Target: N-acetyltransferase domain-containing protein, from Bacteria; the sequence may be one domain of it. MEHAIAHQTDKSRYVLTVDGTEAGACYYVDAGDTREFNHTVIKDAFRGQGLSAPLIKAALDDARGVGKQVIASCSAVAHFIEKNPEYRDLLRPEGI
Starting binder, an antibody Fv with heavy chain (H:) and light chain (L:), each numbered sequentially: VH: EVQLVQSGAEVKKPGESLKISCQAFGYDFLYDPLEWIRQMPGQGLEWIGLIFPHNSRTNYNENFKGQATLSADKSSSTAYLQWSSLKASDTAMYFCARLEISVVKKTLTYYWGQGTMVTVSS VL: DVVMTQTPLSLPVTPGEPASISCTSGQSLLSSRGKNYLHWYLQKPGQSPKLLIYKASNRQSGVPDRFSGSGSGTDFTLKISRVEAEDVGVYFCSQDLSWPPTFGQGTKLEIK

Predicted complex (target, then binder):
């Protein structure tokens, strides 16, 4: 299976596709230099395959690359950062 | 138990440099930021800056850029504050503090070292 | 830098009486998520500062319930309902919404 992650700036989300089919998305709201990740979803047909991790990782790596600070208001992104503490330096205090 | 142990008191003359240490115990030193704050006796607190030990990323108070340098030695779990040219006005108690972050619980907790008294006088 | 102003700077109190400390910030500490990033610390004589109240009104674990925090935006208050001898020390407010974090000048609470 081939998965790809694309940033859809016009929809304020990162989208995961598996063999061309949308499998999930990670949504955000921007304010200045801050990106707040507020919702992450993996569609039912794709759950249980560990696909949220590569999606969230790509979203955080992109946020770092473009100089955004992060608020992890959705639980999936918060748990990812807790398990992957190398991303803690992206956090804004208000998201904590 | 989390503990931050700082190096001993220093007496310095104006123009001299300073290097003080803060050794961390009881937690994973790499990923929680470690901060430096100073206090003159009977006066307020000034935030100097922080360092993330795993990647050496630092944020400084603008007032201290060019004077203060923060570093970390991962192998000894020790953070350092260096000051390049001391003035009498730099006489203060210097604290290190660990900022424990829980992203899931949405909490920030500070654990403070005992302080290092630095006296700068002619 | 966000200026934090405390009043009073000196607070002599008779044991058993209430005490109140005001902290005013130069800009709002209310985040877009509705949280106030204002914290209160107590530094007892000869000790490092210790967190009492975080995010304006939340008591840190182990802090007696005679301590309470209130306020929002730019104006905040720490109250001690019945001062005890062990409450002696310097109280600081701080903010960490805007970098760098900044502190009030401190309020010295003494037994008179």
């Amino acid at each position: 299976m081939e998965h790809a992650i694309a940033h859809q700036t016009d929809k304020s989300r990162y989208v995961l596709t598996v063999d061309g089919t949308e499998a999930g998305a990670c949504y955000y709201v921007d304010a200045g230099d801050t990106r707040e990740f507020n919702h992450t979803v993996i569609k039912d047909a794709f759950r249980g395959q560990g696909l949220s991790a590569p999606l969230i990782k790509a979203a955080l790596d992109d946020a770092r690359g473009v100089g955004k600070q992060v608020i992890a208001s959705c639980s999936a992104v918060a748990h990812f950062i807790e398990k992957n503490p190398e991303y803690r330096d992206l956090l804004r205090p208000e998201g904590i | 138990e989390v503990q931050l142990v700082q190096s001993g008191a220093e007496v310095k003359k104006p123009g001299e440099s300073l290097k003080i240490s803060c050794q961390a115990f009881g937690y994973d030193f790499l990923y929680d930021p470690l901060e430096w704050i100073r206090q003159m006796p009977g006066q307020g607190l000034e935030w100097i800056g922080l360092i993330f030990p795993h990647n050496s990323r630092t944020n400084y108070n603008e007032n201290f850029k060019g004077q203060a340098t923060l570093s970390a030695d991962k192998s000894s779990s020790t953070a350092y504050l260096q000051w390049s040219s001391l003035k009498a006005s730099d006489t203060a108690m210097y604290f290190c503090a660990r900022l424990e972050i829980s992203v899931v619980k949405k909490t920030l907790t500070y654990y403070w070292g005992q302080g290092t008294m630095v006296t700068v006088s002619s | 830098d966000v200026v934090m102003t405390q009043t009073p700077l000196s607070l002599p109190v008779t044991p058993g009486e209430p005490a109140s400390i005001s902290c005013t910030s130069g800009q709002s500490l209310l985040s877009s998520r509705g949280k106030n990033y204002l914290h209160w610390y107590l530094q007892k004589p000869g000790q490092s500062p210790k967190l009492l109240i975080y995010k304006a009104s939340n008591r840190q674990s182990g802090v007696p319930d005679r301590f309470s925090g209130s306020g929002s935006g730019t104006d905040f208050t720490l109250k001690i309902s019945r001062v005890e001898a062990e409450d002696v020390g310097v109280y600081f407010c701080s903010q960490d919404l805007s970098w760098p974090p900044t502190f009030g000048q401190g309020t010295k609470l003494e037994i008179k």

Every structure and every binding outcome below is a computational prediction; no experimental measurement was used. Each mutant is compared with the reference, meaning the best design so far.

## Mutant 1: H:N55F

H:N55 sits in CDR-H2, the second heavy-chain loop. The mutation H:N55F replaces a small polar side chain with a large aromatic one. How does the mutant compare with the starting design?

Prediction: The mutant is predicted to bind far worse, so the starting design remains the reference. In that design, H:N55 makes only light contact with the target's D89. With F55 the model settles on no reliable placement, so there are no new contacts to compare. One plausible inference is that a bulky, nonpolar ring is a poor neighbor for the charged D89.

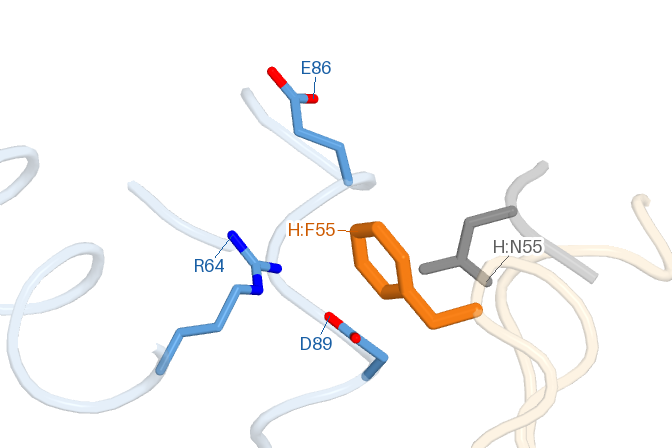
Close-up of H:N55F with the target's R64, E86 and D89; the old side chain is gray, the new one orange and the target's residues blue. Dashes in these pictures mark polar contacts in a single prediction; only those that persist from model to model count as bonds in the text.

## Mutant 2: H:S102K

H:S102 lies in CDR-H3, the third heavy-chain loop. H:S102K exchanges a short, neutral side chain for a long, positively charged one. Does the change help or hurt?

Prediction: This mutant is expected to be a stronger binder than the reference, and K102 is carried forward. Direct contact hardly changes: S102 lightly touches the target's E82 and I96, and so does K102. The visible gain is next door, where the backbone of H:V104 now hydrogen-bonds to E82. Because this is a single mutation, the predicted improvement belongs to it. Lysine's positive charge near the acidic E82 may contribute.

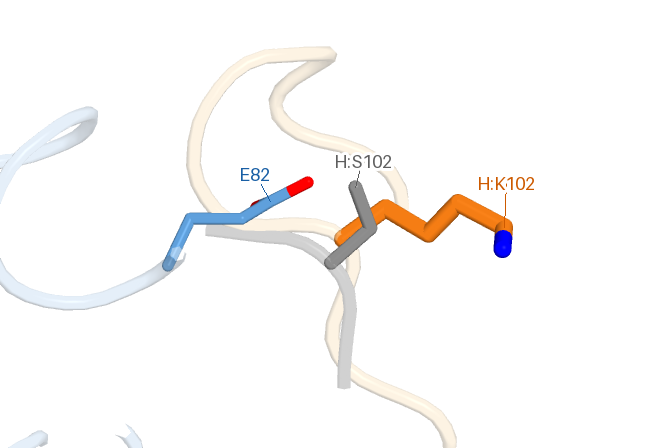
Close-up of H:S102K beside the target's E82.

## Mutant 3: H:T107S/L:L97F/L:W99T

H:T107S is a small trim in CDR-H3. The other two mutations fall in CDR-L3, the third light-chain loop: L:L97F brings in an aromatic ring, and L:W99T takes one away. What is the net effect?

Prediction: The mutant is predicted to bind worse, and none of its mutations is kept. Position H:107 touches the target's I96 lightly before and after. The backbone of L:97 keeps its hydrogen bond to R92 whether the residue is L or F. The clear difference is at L:99, where W99 lies against P93 and T99 has no steady contact with the target. Losing that broad aromatic surface probably matters, but the three mutations were not separated.

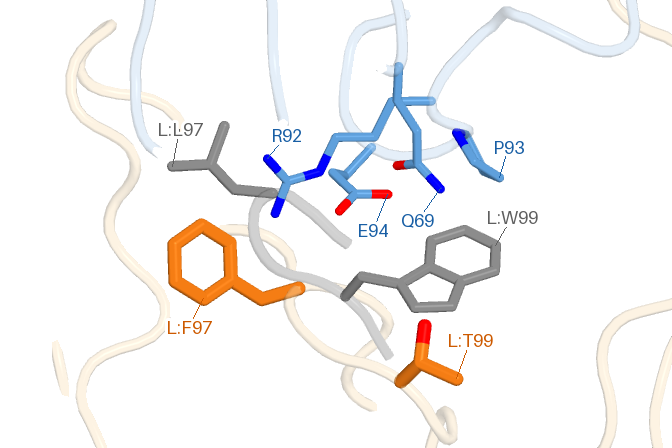
Close-up of L:L97F and L:W99T with the target's Q69, R92, P93 and E94.

## Mutant 4: H:K106R/L:D96R/L:S98G

H:K106R, in CDR-H3, swaps one positive side chain for another. In CDR-L3, L:D96R reverses a charge and L:S98G removes a small side chain. Where does this combination land?

Prediction: It is expected to be a far stronger binder, and all three mutations join the reference. H:K106 rests against the target's I96, whereas the side chain of R106 hydrogen-bonds to the backbone of A72 and S73 and sits against S73. L:D96 only grazes E94; R96 forms a salt bridge with it, and its backbone pairs with that of G95. L:G98 merely touches E94. Replacing a negative charge with a positive one beside acidic E94 is a likely reason for part of the gain, though the shares of the three mutations are unknown.

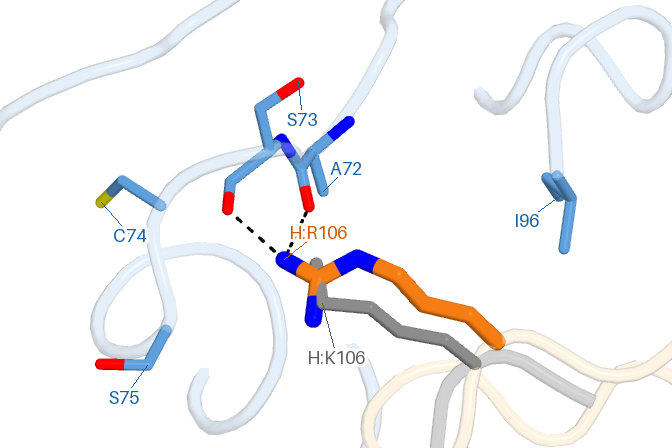
Close-up of H:K106R with the target's A72, S73, C74, S75 and I96.

## Mutant 5: H:V104T/L:R33M/L:R96E

H:V104T makes a CDR-H3 side chain more polar. L:R33M removes a positive charge from CDR-L1, the first light-chain loop, and L:R96E reverses one in CDR-L3. What should follow?

Prediction: This mutant is predicted to bind far worse, and the reference is unchanged. H:T104 keeps the contacts of V104 with the target's A78, H79 and E82, including the backbone hydrogen bond to E82. The light chain loses more. R33 gives up its salt bridge with E36 and its hydrogen bond to S73, and M33 lies against I71 instead. E96 loses the salt bridge with E94 and only brushes P93. Putting a negative charge near E94 is probably unfavorable, but the penalty cannot be divided among the mutations.

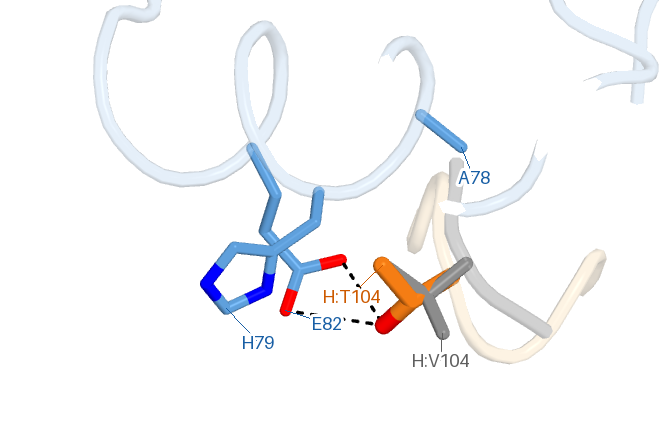
Close-up of H:V104T with the target's A78, H79 and E82.

## Mutant 6: H:F52Y/H:V103K/L:R96V

H:F52Y adds a hydroxyl group in CDR-H2. H:V103K puts a charge in place of a nonpolar CDR-H3 side chain, and L:R96V does the opposite in CDR-L3. Is the trade worthwhile?

Prediction: The mutant is expected to be a far weaker binder, so the reference stands. Y52 looks good locally: it still covers the target's R88 and D89, and its side chain adds hydrogen bonds to the backbone of R88 and L91. K103, however, leaves A78, I81 and L91 and rests on E82 alone. V96 still touches E94 but has no salt bridge with it. The whole binder shifts, and H:V104 loses A78, H79 and its hydrogen bond to E82. A charged lysine is probably a poor substitute for valine on this nonpolar patch, although the mutations were tested only together.

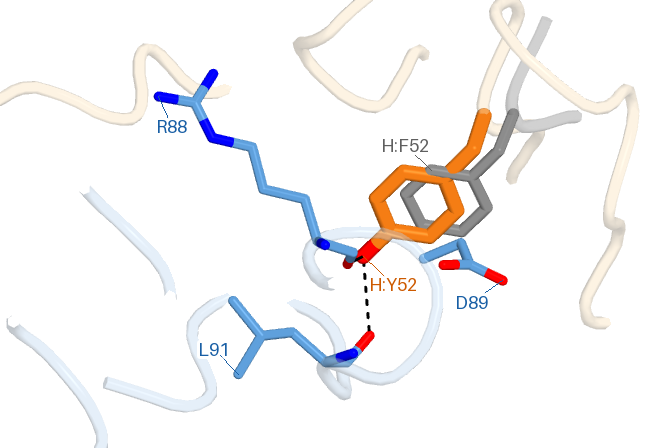
Close-up of H:F52Y with the target's R88, D89 and L91.

## Mutant 7: H:Y31D/H:L50M/L:L97N

H:Y31D turns an aromatic residue in CDR-H1, the first heavy-chain loop, into an acid. H:L50M is a modest nonpolar swap in CDR-H2, and L:L97N makes a CDR-L3 side chain polar. How does the set fare?

Prediction: It is predicted to bind worse, and the reference keeps its residues. Y31 lies against the target's P85 and E86; D31 keeps P85, loses E86 and gains a backbone hydrogen bond to R88. M50 gives up a faint contact with P93. At L:97, the backbone hydrogen bond to R92 disappears, leaving light touches on R92 and E94. The smaller, acidic D31 may suit the neighborhood of E86 poorly, but this mutant cannot show which mutation is responsible.

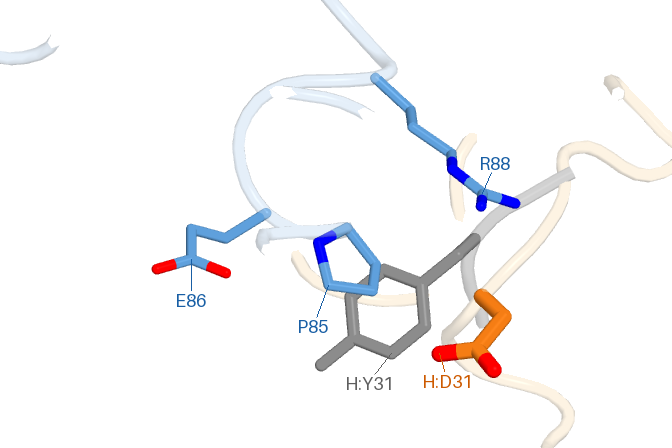
Close-up of H:Y31D with the target's P85, E86 and R88.

## Mutant 8: H:F52D/H:V103H/H:R106M

H:F52D puts an acid in CDR-H2 where there was an aromatic ring. In CDR-H3, H:V103H adds a polar ring and H:R106M removes a positive charge. Can the interface absorb all three?

Prediction: This mutant is expected to be a far weaker binder, and nothing is carried forward. In the reference, F52 covers the target's R88 and D89, V103 covers A78, I81 and L91, and the side chain of R106 hydrogen-bonds to the backbone of A72 and S73. The mutant has no dependable predicted placement, so its own contacts cannot be read. Methionine lacks arginine's charge and polarity, which may be part of the problem.

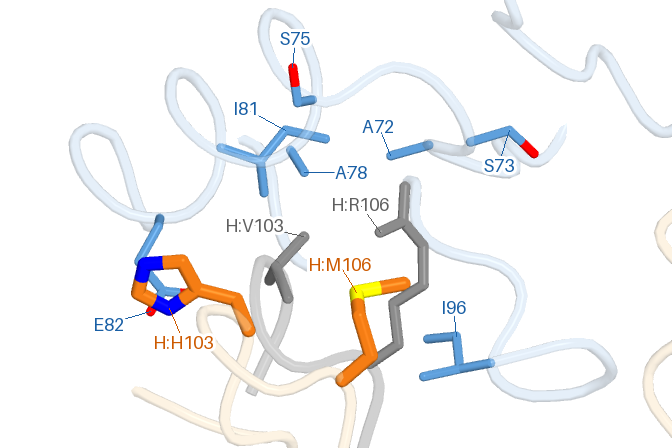
Close-up of H:V103H and H:R106M, with the mutant laid onto the earlier design's pose, and the target's A72, S73, S75, A78, I81, E82 and I96.

## Mutant 9: H:Y31E

H:Y31E changes the same CDR-H1 position as Mutant 7, this time alone and to the longer acid. What does it do?

Prediction: The mutant is predicted to bind worse, and Y31 stays in the reference. E31 loses the contacts with the target's P85 and E86 and makes a backbone hydrogen bond to R88. Nearby, H:V103 loses its backbone hydrogen bond to E82 and its contact with L91. Here the predicted loss does belong to position 31. A likely reason is that an acid lacks tyrosine's aromatic surface and brings negative charge close to E86.

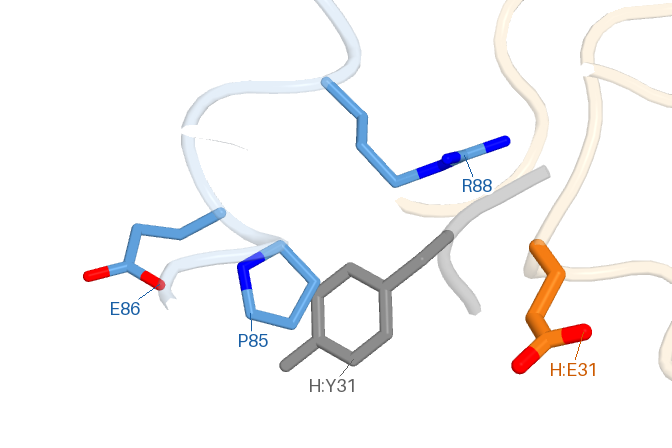
Close-up of H:Y31E with the target's P85, E86 and R88.

## Mutant 10: L:S32G

L:S32 is in CDR-L1, and L:S32G removes its small polar side chain. Is so slight a change noticeable?

Prediction: It is expected to be a weaker binder, so S32 is retained. Neither S32 nor G32 has a steady contact with the target. The differences lie elsewhere: H:L108 leaves P93, L:Y37 moves from I96 to E94, and L:R96 loses its backbone pairing with G95. The contacts do not explain why this mutation should cause those shifts.

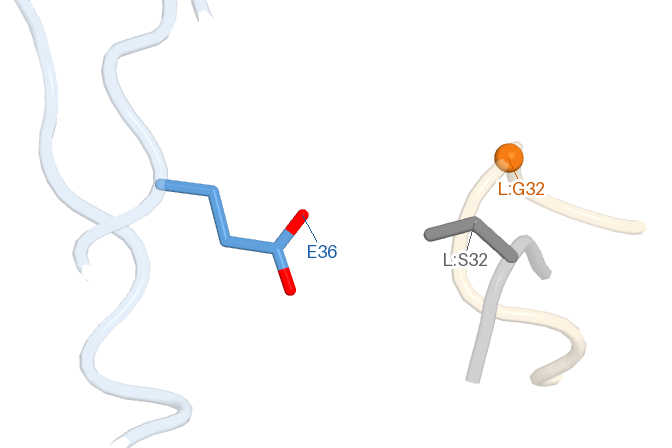
Close-up of L:S32G with the target's E36.

## Mutant 11: H:T107R/L:Q60A/L:P100S

H:T107R adds a positive charge in CDR-H3. L:Q60A shortens a side chain in CDR-L2, the second light-chain loop, and L:P100S replaces a proline in CDR-L3. Does this trio change the ranking?

Prediction: The mutant is predicted to bind better, and all three mutations enter the reference. None makes a strong contact: R107 grazes the target's I96 just as T107 does, and positions L:60 and L:100 do not steadily touch the target before or after. Other residues move. H:Y31 now also reaches R88, the side chain of H:R106 adds a hydrogen bond to the backbone of G95, and L:S31 meets E94. The contacts do not reveal which mutation helps.

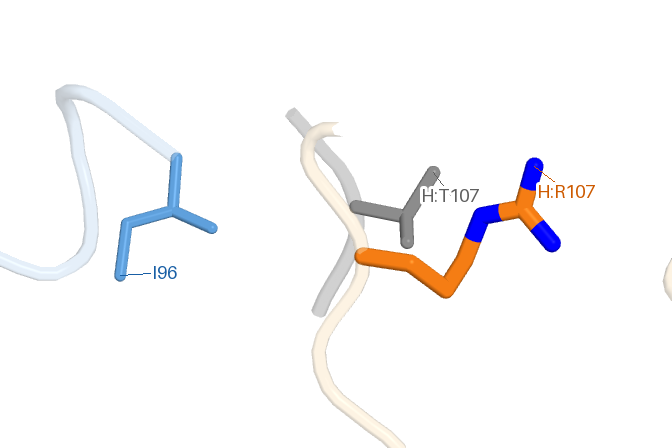
Close-up of H:T107R with the target's I96.

## Mutant 12: H:V103G/L:Y37W/L:L97P

H:V103G strips a side chain from CDR-H3. L:Y37W enlarges an aromatic residue in CDR-L1, and L:L97P introduces proline into CDR-L3. What happens to binding?

Prediction: This mutant is expected to be a far weaker binder, and the reference does not change. G103 loses the target's A78 and the backbone hydrogen bond to E82. W37 covers E94, G95 and I96, but its side chain hydrogen-bonds to the backbone of G95 alone, where Y37 reaches that of E94 and I96. P97 exchanges backbone pairing with E94 for a hydrogen bond to R92. Glycine offers no side chain to cover A78, a probable weakness, but the three effects remain mixed.

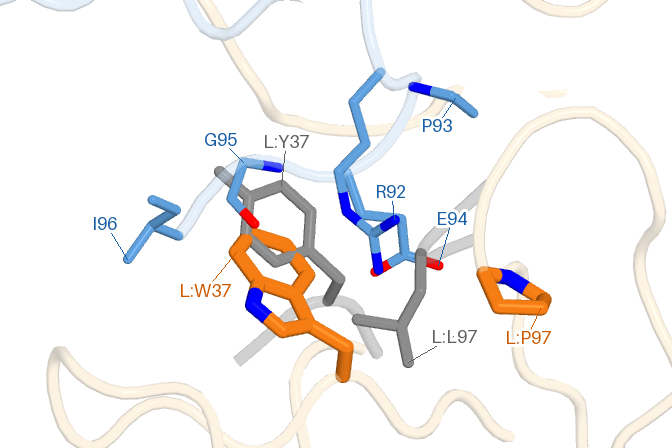
Close-up of L:Y37W and L:L97P with the target's R92, P93, E94, G95 and I96.

## Mutant 13: H:R57V/H:R107T/L:K55F

H:R57V removes a positive charge from CDR-H2, H:R107T restores the earlier CDR-H3 residue, and L:K55F replaces a charged CDR-L2 side chain with an aromatic one. Better or worse?

Prediction: The mutant is predicted to bind worse, so R57, R107 and K55 all stay. R57 has a salt bridge with the target's D89 and a side-chain hydrogen bond to its backbone; V57 only brushes it. F55 loses the hydrogen bond that K55 makes to the backbone of I96. T107 touches I96 as lightly as R107 does. Uncharged valine cannot pair with D89, a likely contributor, though not an isolated one.

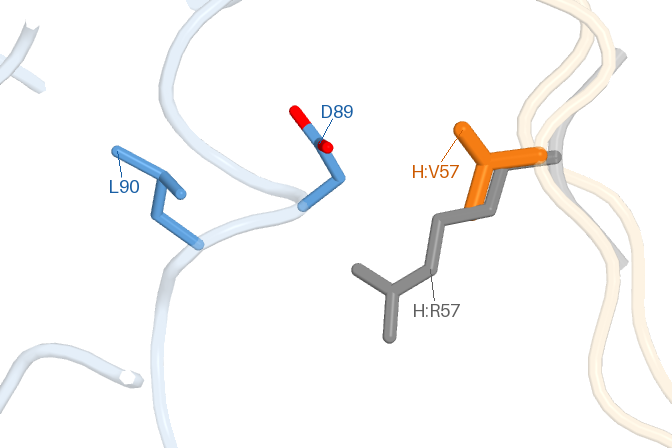
Close-up of H:R57V with the target's D89 and L90.

## Mutant 14: L:S31R/L:G98T/L:W99F

L:S31R adds length and charge in CDR-L1. In CDR-L3, L:G98T adds a side chain and L:W99F trades one aromatic residue for a smaller one. Does the light chain gain?

Prediction: It is expected to be a far weaker binder, and the reference is kept. R31 leaves the target's E94 for faint contacts with A31, T34 and I71. T98 moves its light touch from P93 to R92. W99 gives up L91, P93 and its side-chain hydrogen bond to the backbone of L91, while F99 lies against Q69. Phenylalanine is smaller and less polar than tryptophan, which may explain part of the loss.

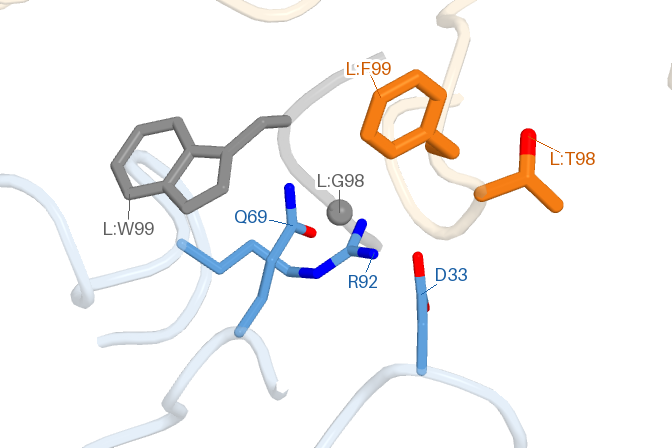
Close-up of L:W99F and L:G98T, with the old binder laid onto the new pose, and the target's D33, Q69 and R92.

## Mutant 15: H:V103R/L:R33W/L:Y37I

H:V103R puts a long charged side chain in CDR-H3. In CDR-L1, L:R33W replaces a charge with a large ring, and L:Y37I replaces a ring with an aliphatic side chain. What is the result?

Prediction: The mutant is predicted to bind far worse, and the reference stands. R103 abandons the target's A78 and L91 and hydrogen-bonds to the backbone of A72, while H:V104 loses A78, H79 and E82. W33 meets I71 and G95 but has no salt bridge with E36. I37 still touches E94 without the hydrogen bonds of Y37. Neutral tryptophan cannot replace arginine's charge pairing with E36, one probable cost among several.

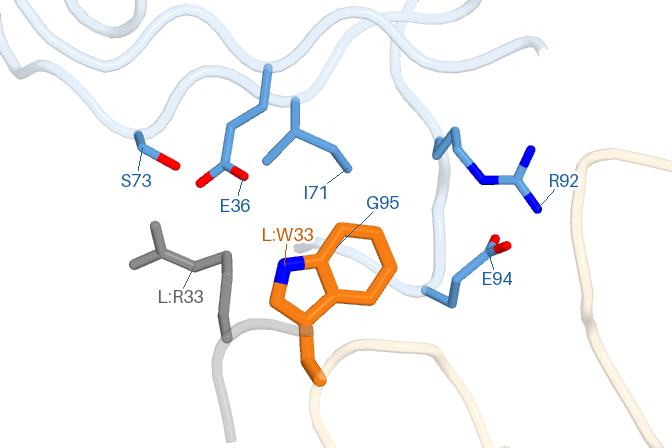
Close-up of L:R33W with the target's E36, I71, S73, R92, E94 and G95.

## The final design

The last reference is the best design overall and is predicted to bind far better than the start. It carries H:S102K/H:K106R/H:T107R and L:Q60A/L:D96R/L:S98G/L:P100S.

Final binder: VH: EVQLVQSGAEVKKPGESLKISCQAFGYDFLYDPLEWIRQMPGQGLEWIGLIFPHNSRTNYNENFKGQATLSADKSSSTAYLQWSSLKASDTAMYFCARLEIKVVKRRLTYYWGQGTMVTVSS VL: DVVMTQTPLSLPVTPGEPASISCTSGQSLLSSRGKNYLHWYLQKPGQSPKLLIYKASNRASGVPDRFSGSGSGTDFTLKISRVEAEDVGVYFCSQRLGWSPTFGQGTKLEIK

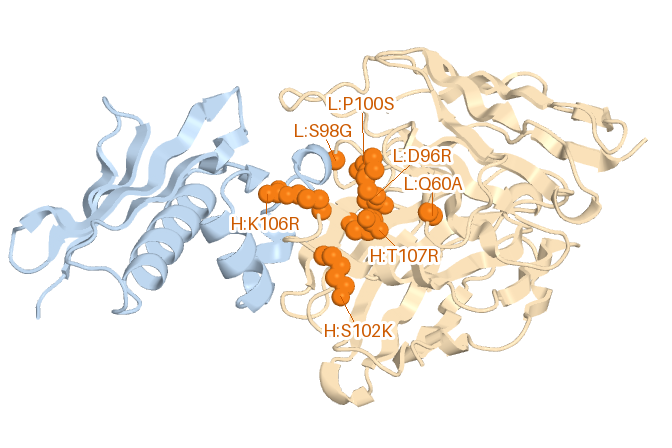
The whole final complex, with the target pale blue, the binder pale orange and the side chains that differ from the start shown as orange spheres.

## What this target wants from a binder

The predictions favor a nonpolar heavy-chain center with matched charges around it. H:V103 and H:V104 cover the target's A78, H79, E82 and L91. Lysine, histidine, glycine and arginine at H:103 all appear in far weaker predicted mutants, always with other mutations, so valine is the safer choice. At H:31, tyrosine suits P85 and E86; glutamate alone is predicted to be worse, so acids are best avoided there.

Charge should oppose charge: H:D32 with R88, H:R57 with D89, and L:R33 with E36. Arginine at L:96 arrives with a large predicted gain near E94, but in company, and the final pose places it against P93 instead. Lysine at H:102, near E82, is the one gain tied to a single mutation.

Near the target's C-terminal end, polar side chains that reach the backbone are favored: H:R106, L:Y37 and L:K55. Tryptophan at L:99 covers L91 and P93, and neither threonine nor phenylalanine reproduces that. Finally, avoid a bulky nonpolar ring at H:55, and do not assume that a residue without contacts, such as L:S32, is free to change.